The target is a peptidyl-prolyl cis-trans isomerase from Gammaproteobacteria.

Target sequence: MTAIVEGSRITLNFKLSFDDGTPVDSNEGLEPVEFVHGDGILLAVIEDELLGKEAGDHISVTVTPEQGYGYADPNEIIDIAIEDVPEDARFAGGVMTAIDEAGEQHVVMVAEVLGDVAKVDFNHPYSGRTLCYDITITSVK

The binder is a 92-residue minibinder, and it starts as: SERAERLREARRELEEALRRLAEEGIKNRRDLEEYADAFLEALRSGLTFDDIYAAIRKVAEGMSDEERREFGLFVALVLALVLEELKEEAAR

Structure prediction before any mutation:
Amino acid sequence: MTAIVEGSRITLNFKLSFDDGTPVDSNEGLEPVEFVHGDGILLAVIEDELLGKEAGDHISVTVTPEQGYGYADPNEIIDIAIEDVPEDARFAGGVMTAIDEAGEQHVVMVAEVLGDVAKVDFNHPYSGRTLCYDITITSVK
Amino acid sequence: SERAERLREARRELEEALRRLAEEGIKNRRDLEEYADAFLEALRSGLTFDDIYAAIRKVAEGMSDEERREFGLFVALVLALVLEELKEEAAR
């Protein structure tokens, strides 16, 4: 049996929830996802927990915002003139697309509408969230 | 007209998908993909992003602020997958 080390090719099934139990994502019952340990796709805290594990092992990882997607960065909450927010997205929790400085489209959420200004949140959707992963390792190569 | 009828039907189907998303959330990757497919079908039928925003607002009516933020989170996850799919299609 092969233990996971840096560079191992790993497949796994996972279930992700928030700390209140809300399910967010899962590939349970679906094709396992594949990656290479150390390639930067997985959160560092998860990669650390995978070291030394073998196929068939189960792990549960609680990821704090500090270990995960961070706390909401106030500098990523941007004041946008209300005219630049789609009329039907002008409410707390509204969703819109925006283009960043690199020209990439992102999905962003309206945090607050303050008259002629909207506060728009460019943070990752998981920012500020504690993430609970249940992981089953299906293969190590 | 046929176009007008197609757009009305597309709006109705988009709203139904959004209501299901609001009630059930996203339990797994298959759900996420099915909701994204519904959004993509709406766009392919001729709806615009403005139509999508209008449908989201309509479904969000009557929700509390907390419910709207949770609904908005799930919608954002679905839309992110939609944008990736549209980007791949444009690259062909």

Nothing here has been measured in a laboratory: the structures are computed, and each effect is called from how favorably a structure prediction model rates the interface.

The first variant carries I56F and R57P on helix 3, and E70Y on helix 4. It ranks far lower than the starting design, which stays the running best. R57 had formed a salt bridge with the target's D88 and rested against F91; P57 keeps only F91. F56 now lies on F91 too, and Y70 reaches the target's F18 and T22 and hydrogen-bonds to D20 and R129, where E70 only grazed T22. The new contacts don't make up the deficit, perhaps because an uncharged proline cannot answer the negative D88.

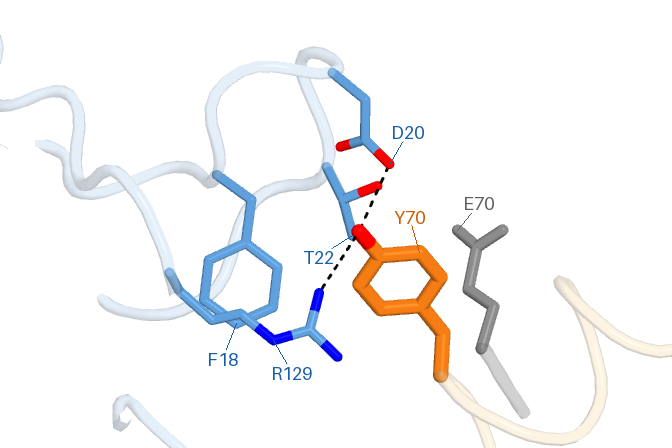
E70Y on the binder in close-up, old side chain gray and new one orange, with the target's F18, D20, T22 and R129 in blue. Each close-up shows one of several predicted models, with close polar atoms joined by dashes; the discussion ignores those that don't recur across predictions.

The next variant pairs R68Y with E70Y, both on helix 4. The modelled interaction gets much weaker, and the running best is unchanged. Before the edits, R68 lies against the target's F91 and E70 makes slight contact with T22. Afterwards the model cannot place either tyrosine against the target with any confidence, so there are no new contacts to read and the cause stays open.

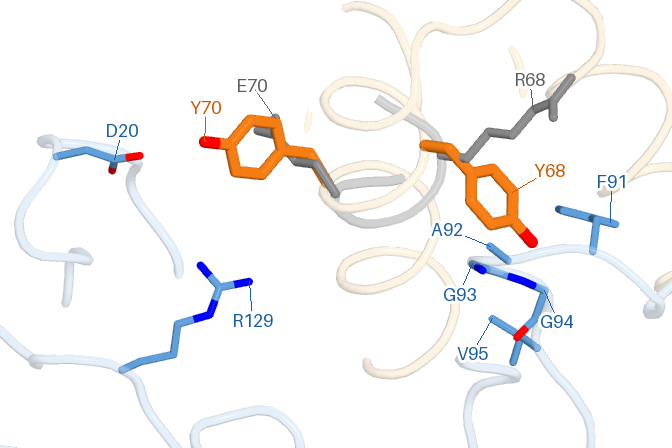
R68Y and E70Y, with the variant laid onto the earlier design's pose, near the target's D20, F91, A92, G93, G94, V95 and R129.

A54G on helix 3 and A80I on helix 4 come next. Predicted binding is stronger, and both edits are carried forward in a new running best. G54 gives up most of A54's contact with the target's D88. I80 settles against V107 and P125, where A80 only brushed V107. Y53 also gains V95, and L77 gains Y126. A plausible reason is size: isoleucine offers more nonpolar surface to this greasy patch than alanine does.

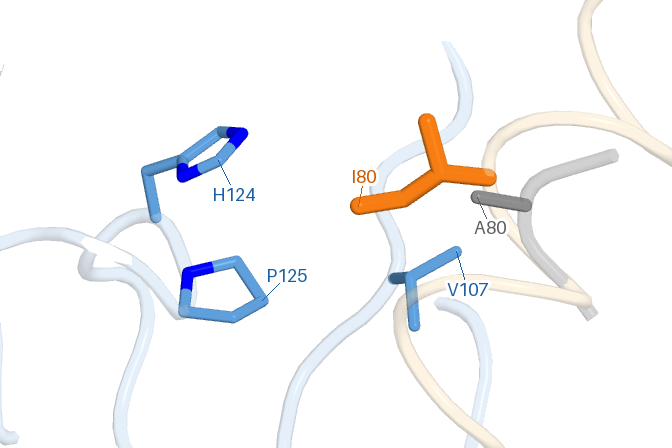
A80I in close-up, with the target's V107, H124 and P125.

Now three edits fall on helix 3: Y53W, R57A and A60R. Together they are predicted to weaken binding greatly, and the running best stands. Y53 had touched the target's P86, D88, V95 and M96 while hydrogen-bonding to T97, both its side chain and its backbone. W53 still covers P86, V95, M96 and T97, but both hydrogen bonds and the D88 contact are gone. A57 keeps touching D88 without the salt bridge, and R60 stays on F91 as A60 did. The likely cost is polar: bulk remains, while hydrogen bonds and a charge pair disappear.

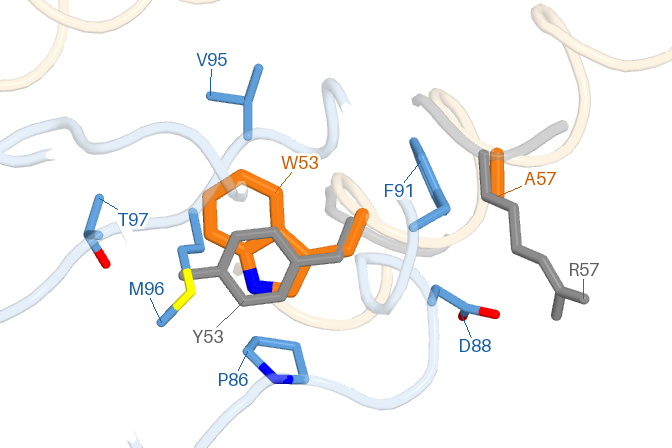
Y53W and R57A in close-up, with the target's P86, D88, F91, V95, M96 and T97.

The following variant combines F49Y on helix 3 with R69E and G72P on helix 4. It ranks far lower, so none of the three is kept. Y49 grazes the target's Q105 as well as T97, E69 loses R69's light touch on G93 and M109, and P72 presses on G93. The whole pose shifts, and R68 comes away from F91. Proline is a poor fit inside a helix, which may be what disturbs the pose, though the edits cannot be separated.

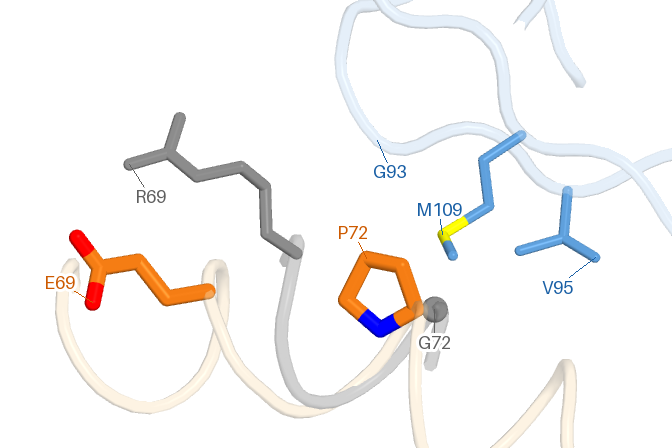
G72P and R69E in close-up, with the target's G93, V95 and M109.

Four edits arrive together: N28S in the loop before helix 2, R30K on helix 2, and R69L and A76R on helix 4. The variant is predicted to improve binding and becomes the running best with all four. S28 touches the target's S26 more lightly than N28 did, while the backbone of neighboring K27 gains a hydrogen bond to S26. K30 adds G29 to the L30 contact, and L69 changes little. The largest change is at 76: alanine only skimmed the surface, but R76 lies along V95, V107, V108 and P125, and its side chain hydrogen-bonds to the backbones of V107 and N123. Arginine's length and polar end probably suit this strand edge, though it shares the result with three other edits.

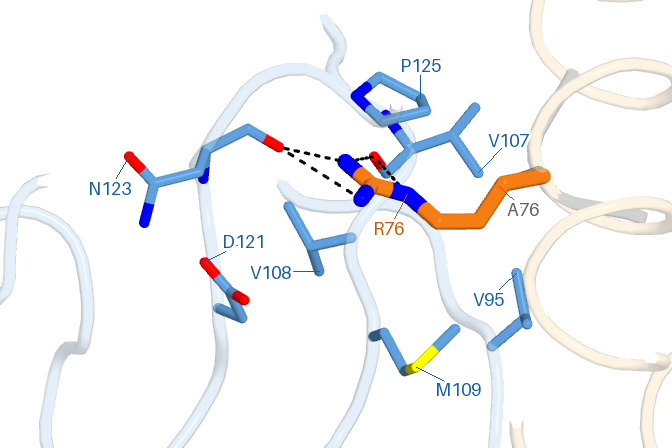
A76R in close-up, with the target's V95, V107, V108, M109, D121, N123 and P125.

I26V in the loop, F49L and D50E on helix 3, and R68L on helix 4 make up the next variant. It ranks level with the running best, which is retained. V26, L49 and E50 all stay at the margins of the interface, as their predecessors did. L68 keeps R68's contact with the target's F91, while L73 loses P125. Since F91 is an aromatic, nonpolar partner, leucine can plausibly stand in for arginine there.

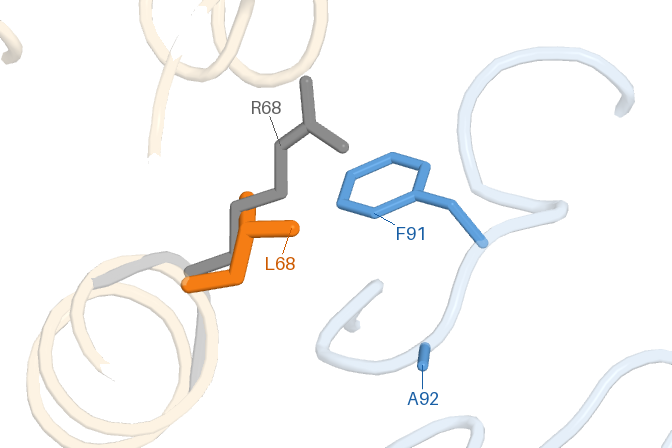
R68L in close-up, with the target's F91 and A92.

Next come S28D in the loop, A60V on helix 3, and L77Q and I80T on helix 4. The modelled interaction gets much weaker, and the running best holds. D28 sits more firmly on the target's S26, but K27 loses its backbone hydrogen bond there. V60 still meets F91. Q77 gives up P125, T80 merely grazes V107, and Y53 and R57 lose their side-chain bonds to T97 and D88. Swapping two greasy side chains for polar ones probably hurts on a nonpolar surface, and an acid near the target's D25 and E28 may add repulsion.

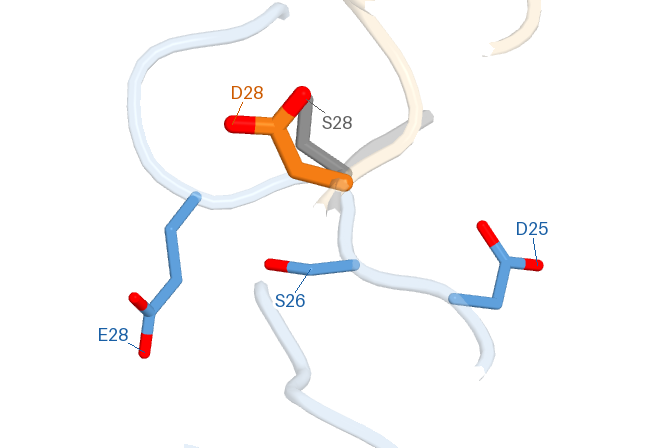
S28D in close-up, with the target's D25, S26 and E28.

A variant with S28N in the loop and L77Y on helix 4 follows. Predicted binding is weaker, and neither edit is adopted. N28 contacts the target's S26 and L30 more fully than S28 did, yet K27's backbone hydrogen bond to S26 is lost again. Y77 drops P125 and only brushes D25 and Y126. The poorer fit at 77 could account for the decline, but the two edits are not isolated.

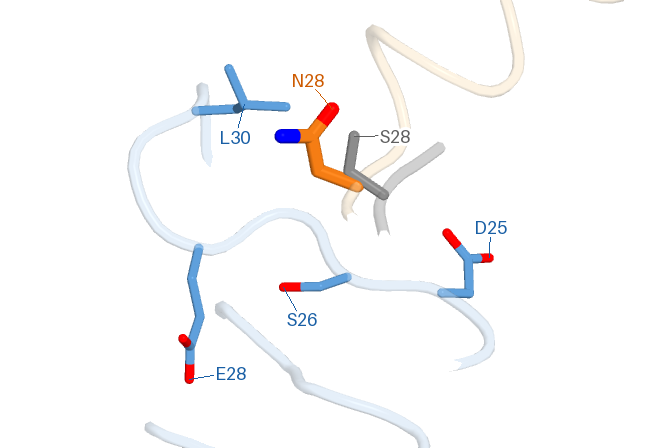
S28N in close-up, with the target's D25, S26, E28 and L30.

S28Y in the loop, Y53L and R57H on helix 3, and L79D on helix 4 are tried as a set. The set is predicted to impair binding severely, and the running best remains. L53 touches the target's V95, M96 and T97 but loses P86, D88 and both hydrogen bonds to T97. H57 hydrogen-bonds to D88 and to the backbone of V95, though the salt bridge and F91 are lost. D79 stays on V107 and hydrogen-bonds to its backbone, while I80 leaves V107 and A60 leaves F91. Leucine cannot replace tyrosine's hydrogen bonds, which is one likely part of the loss.

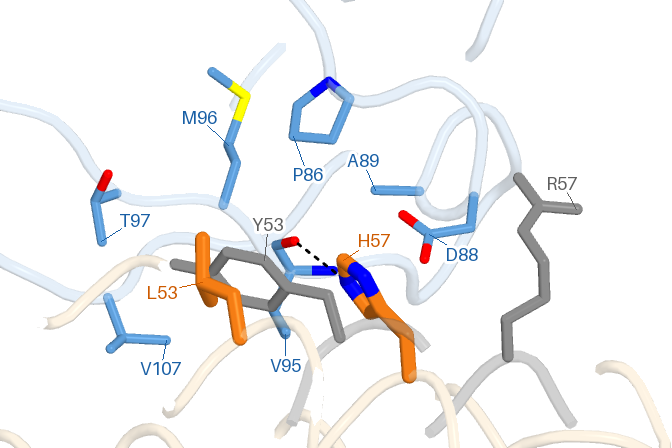
R57H and Y53L in close-up, with the target's P86, D88, A89, V95, M96, T97 and V107.

The next variant has R57Q on helix 3 with F74L and R76Y on helix 4. It ranks lower, and the running best does not change. Q57 still rests on the target's D88 and F91 but has no salt bridge, nor R57's hydrogen bond to the backbone of E87. L74 reaches T22. Y76 keeps V107, V108 and P125 and the bond to V107's backbone, but loses V95 and N123. Glutamine is neutral, so the missing charge opposite D88 is a reasonable suspect.

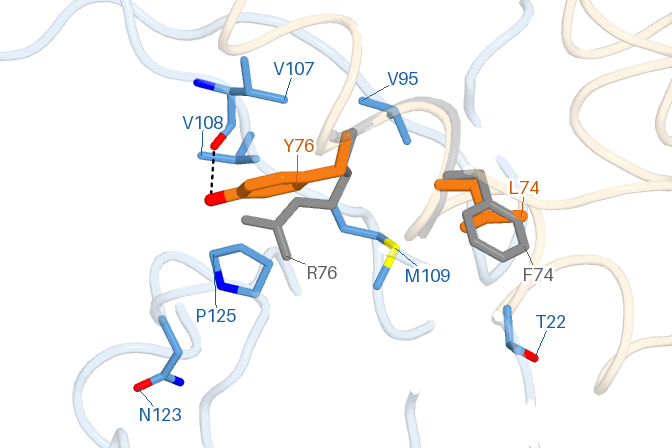
R76Y and F74L in close-up, with the target's T22, V95, V107, V108, M109, N123 and P125.

R29K on helix 2 and G54S on helix 3 form the next variant. Predicted binding is essentially unchanged, and the running best is kept without them. K29 loses the salt bridge with the target's D25 and the contact with L30, but its backbone still hydrogen-bonds to D25 and S26. S54 grazes D88 just as G54 did. The surviving backbone bonds may explain why so little changes.

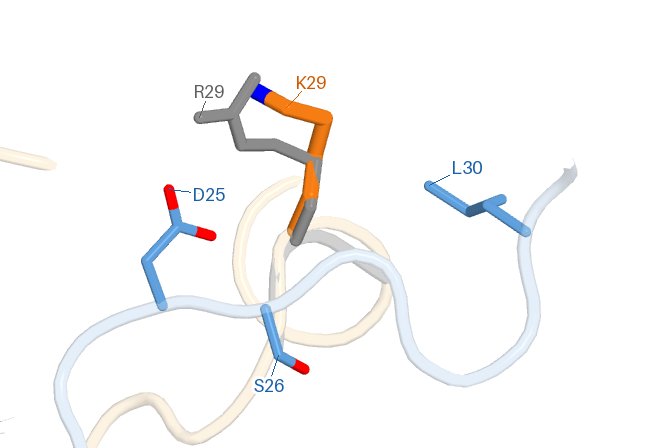
R29K in close-up, with the target's D25, S26 and L30.

I26W in the loop joins R68M, F74L and R76Y, all three on helix 4. The variant ranks far lower and is set aside. W26 spreads over the target's P23, V24, D25 and S26, where I26 made only light contact, and M68 keeps F91. Against that, K27 loses its backbone hydrogen bond to S26, R57 its salt bridge with D88, and Y76 again lacks V95 and N123. The bulky tryptophan may crowd the loop, but the contacts don't settle which edit matters most.

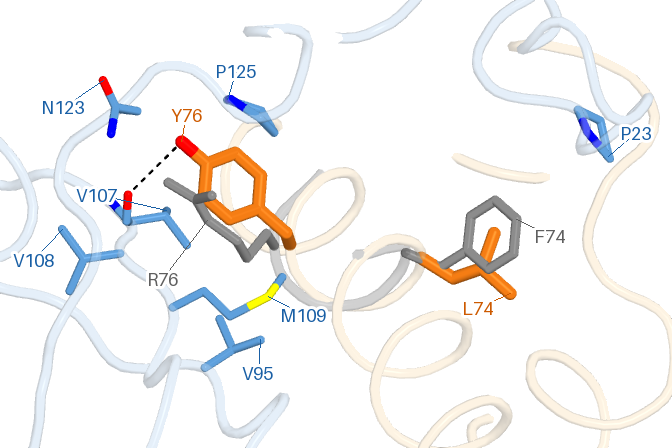
R76Y and F74L in close-up, with the target's P23, V95, V107, V108, M109, N123 and P125.

E33Q on helix 2 and R68L on helix 4 are tested together. The variant matches the running best without beating it, so neither edit is retained. E33 had only a light touch on the target's L30, and Q33 has no lasting contact at all. L68 again rests on F91, and L73 again loses P125. A nonpolar side chain seems adequate beside F91.

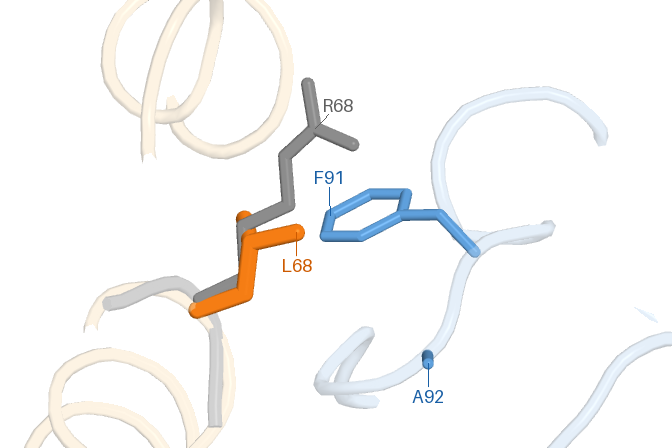
R68L in close-up, with the target's F91 and A92.

R57E on helix 3 and R68S on helix 4 come next. The modelled interaction gets much weaker, and the running best stays put. R57 had paired with the target's D88; the model now finds no trustworthy placement for E57 or S68. Putting a negative side chain where a positive one faced D88 would be expected to repel, which fits the collapse, although R68S may contribute.

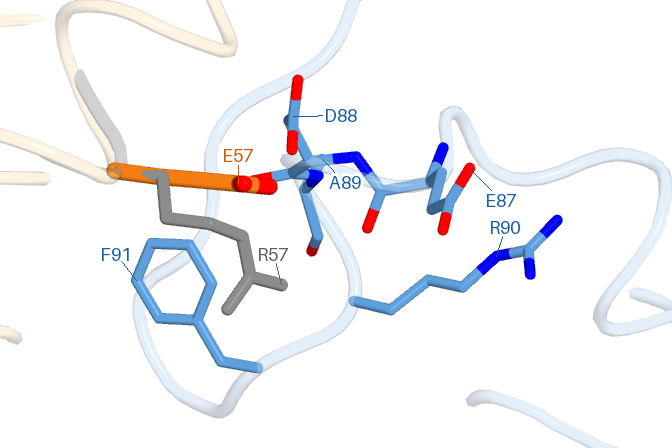
R57E, with the variant laid onto the earlier design's pose, near the target's E87, D88, A89, R90 and F91.

F49L and D50S on helix 3 are combined with R76Y on helix 4. Predicted binding is weaker, and the running best is unaltered. L49 and S50 remain marginal. Y76 holds the target's V107, V108 and P125 but not V95 or N123, Y53 loses its side-chain hydrogen bond to T97, and L77 leaves P125. Tyrosine lacks arginine's charge and reach, a possible reason for the thinner contact at 76.

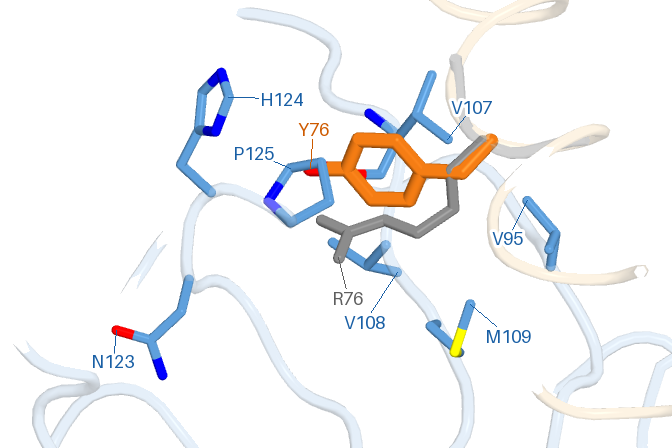
R76Y in close-up, with the target's V95, V107, V108, M109, N123, H124 and P125.

The next variant brings I26V in the loop, E33R on helix 2 and L83V on helix 4. It ranks higher, and all three edits enter the new running best. V83 keeps the target's Q105 and V107 but gives up T97; V26 stays peripheral, and R33 has no steady contact. Elsewhere K27 gains a backbone-to-backbone hydrogen bond with S26, F74 reaches V24 and L79 reaches V95. These gains may help, but the contacts don't show which edit brings them.

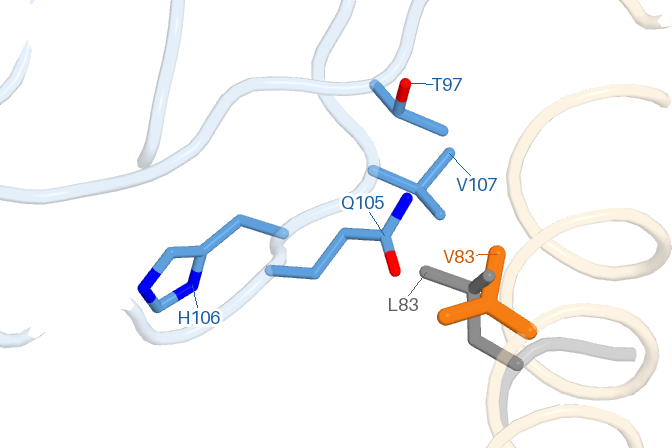
L83V in close-up, with the target's T97, Q105, H106 and V107.

K27S and S28L in the loop, G54Y on helix 3 and L73G on helix 4 make up the last variant. Together they are predicted to weaken binding greatly, and the running best is left as it was. S27 loses K27's contact with the target's P23 and its backbone bonds to S26, and L28 only skims P23. R29 loses its salt bridge with D25 as well. Y54 now rests on D88, but G73 abandons F18 and P125. Glycine has no side chain to fill that nonpolar site, a likely share of the cost.

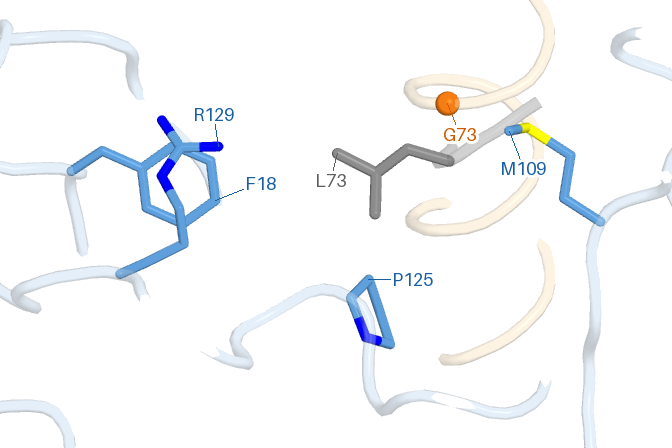
L73G in close-up, with the target's F18, M109, P125 and R129.

The overall best is therefore the variant with I26V, E33R and L83V, built on the earlier gains A54G, A80I, N28S, R30K, R69L and A76R. It is predicted to bind far more strongly than the starting design. Its sequence is: SERAERLREARRELEEALRRLAEEGVKSRKDLREYADAFLEALRSGLTFDDIYGAIRKVAEGMSDEERLEFGLFVRLVLILVVEELKEEAAR

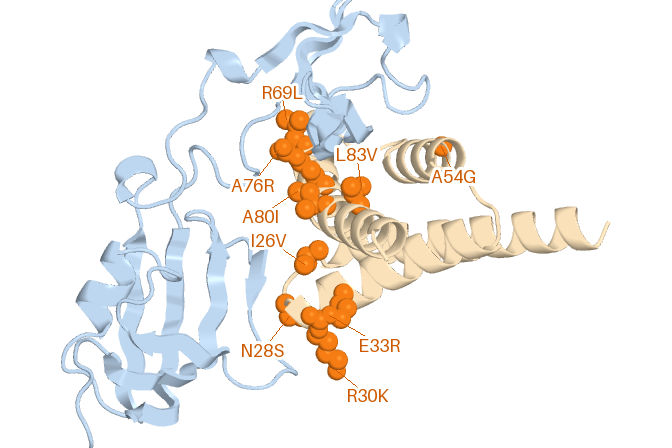
The whole final complex, target pale blue and binder pale orange, with the side chains that differ from the start as orange spheres.

Every variant combines edits, so what follows is what the predictions favor, not proof for any single residue. On helix 3, they favor Y53, which joins aromatic contact to hydrogen bonds with the target's T97; the sets containing tryptophan or leucine there rank far lower. They favor a positive R57 opposite D88, since every set with proline, alanine, histidine, glutamine or glutamate at 57 loses ground. Position 54 does well small: glycine is carried forward and serine is neutral in company.

Helix 4 wants nonpolar side chains at 73, 77, 79, 80 and 83 against the target's F18, V95, V107 and P125. Polar replacements at 77, 79 and 80, and glycine at 73, appear only in sets that rank lower. At 76 a long arginine is favored over tyrosine, which falls short in three sets. Position 68 is more forgiving: leucine is neutral twice beside F91.

In the loop and at the start of helix 2, the target's D25 and S26 favor a small S28 and intact backbone hydrogen bonds from K27 and R29. Lysine at 29 is tolerated. The things to avoid are an acid facing D88, proline within helices 3 and 4, and bulk added for its own sake: several larger side chains gain contacts while the predicted interaction as a whole gets weaker.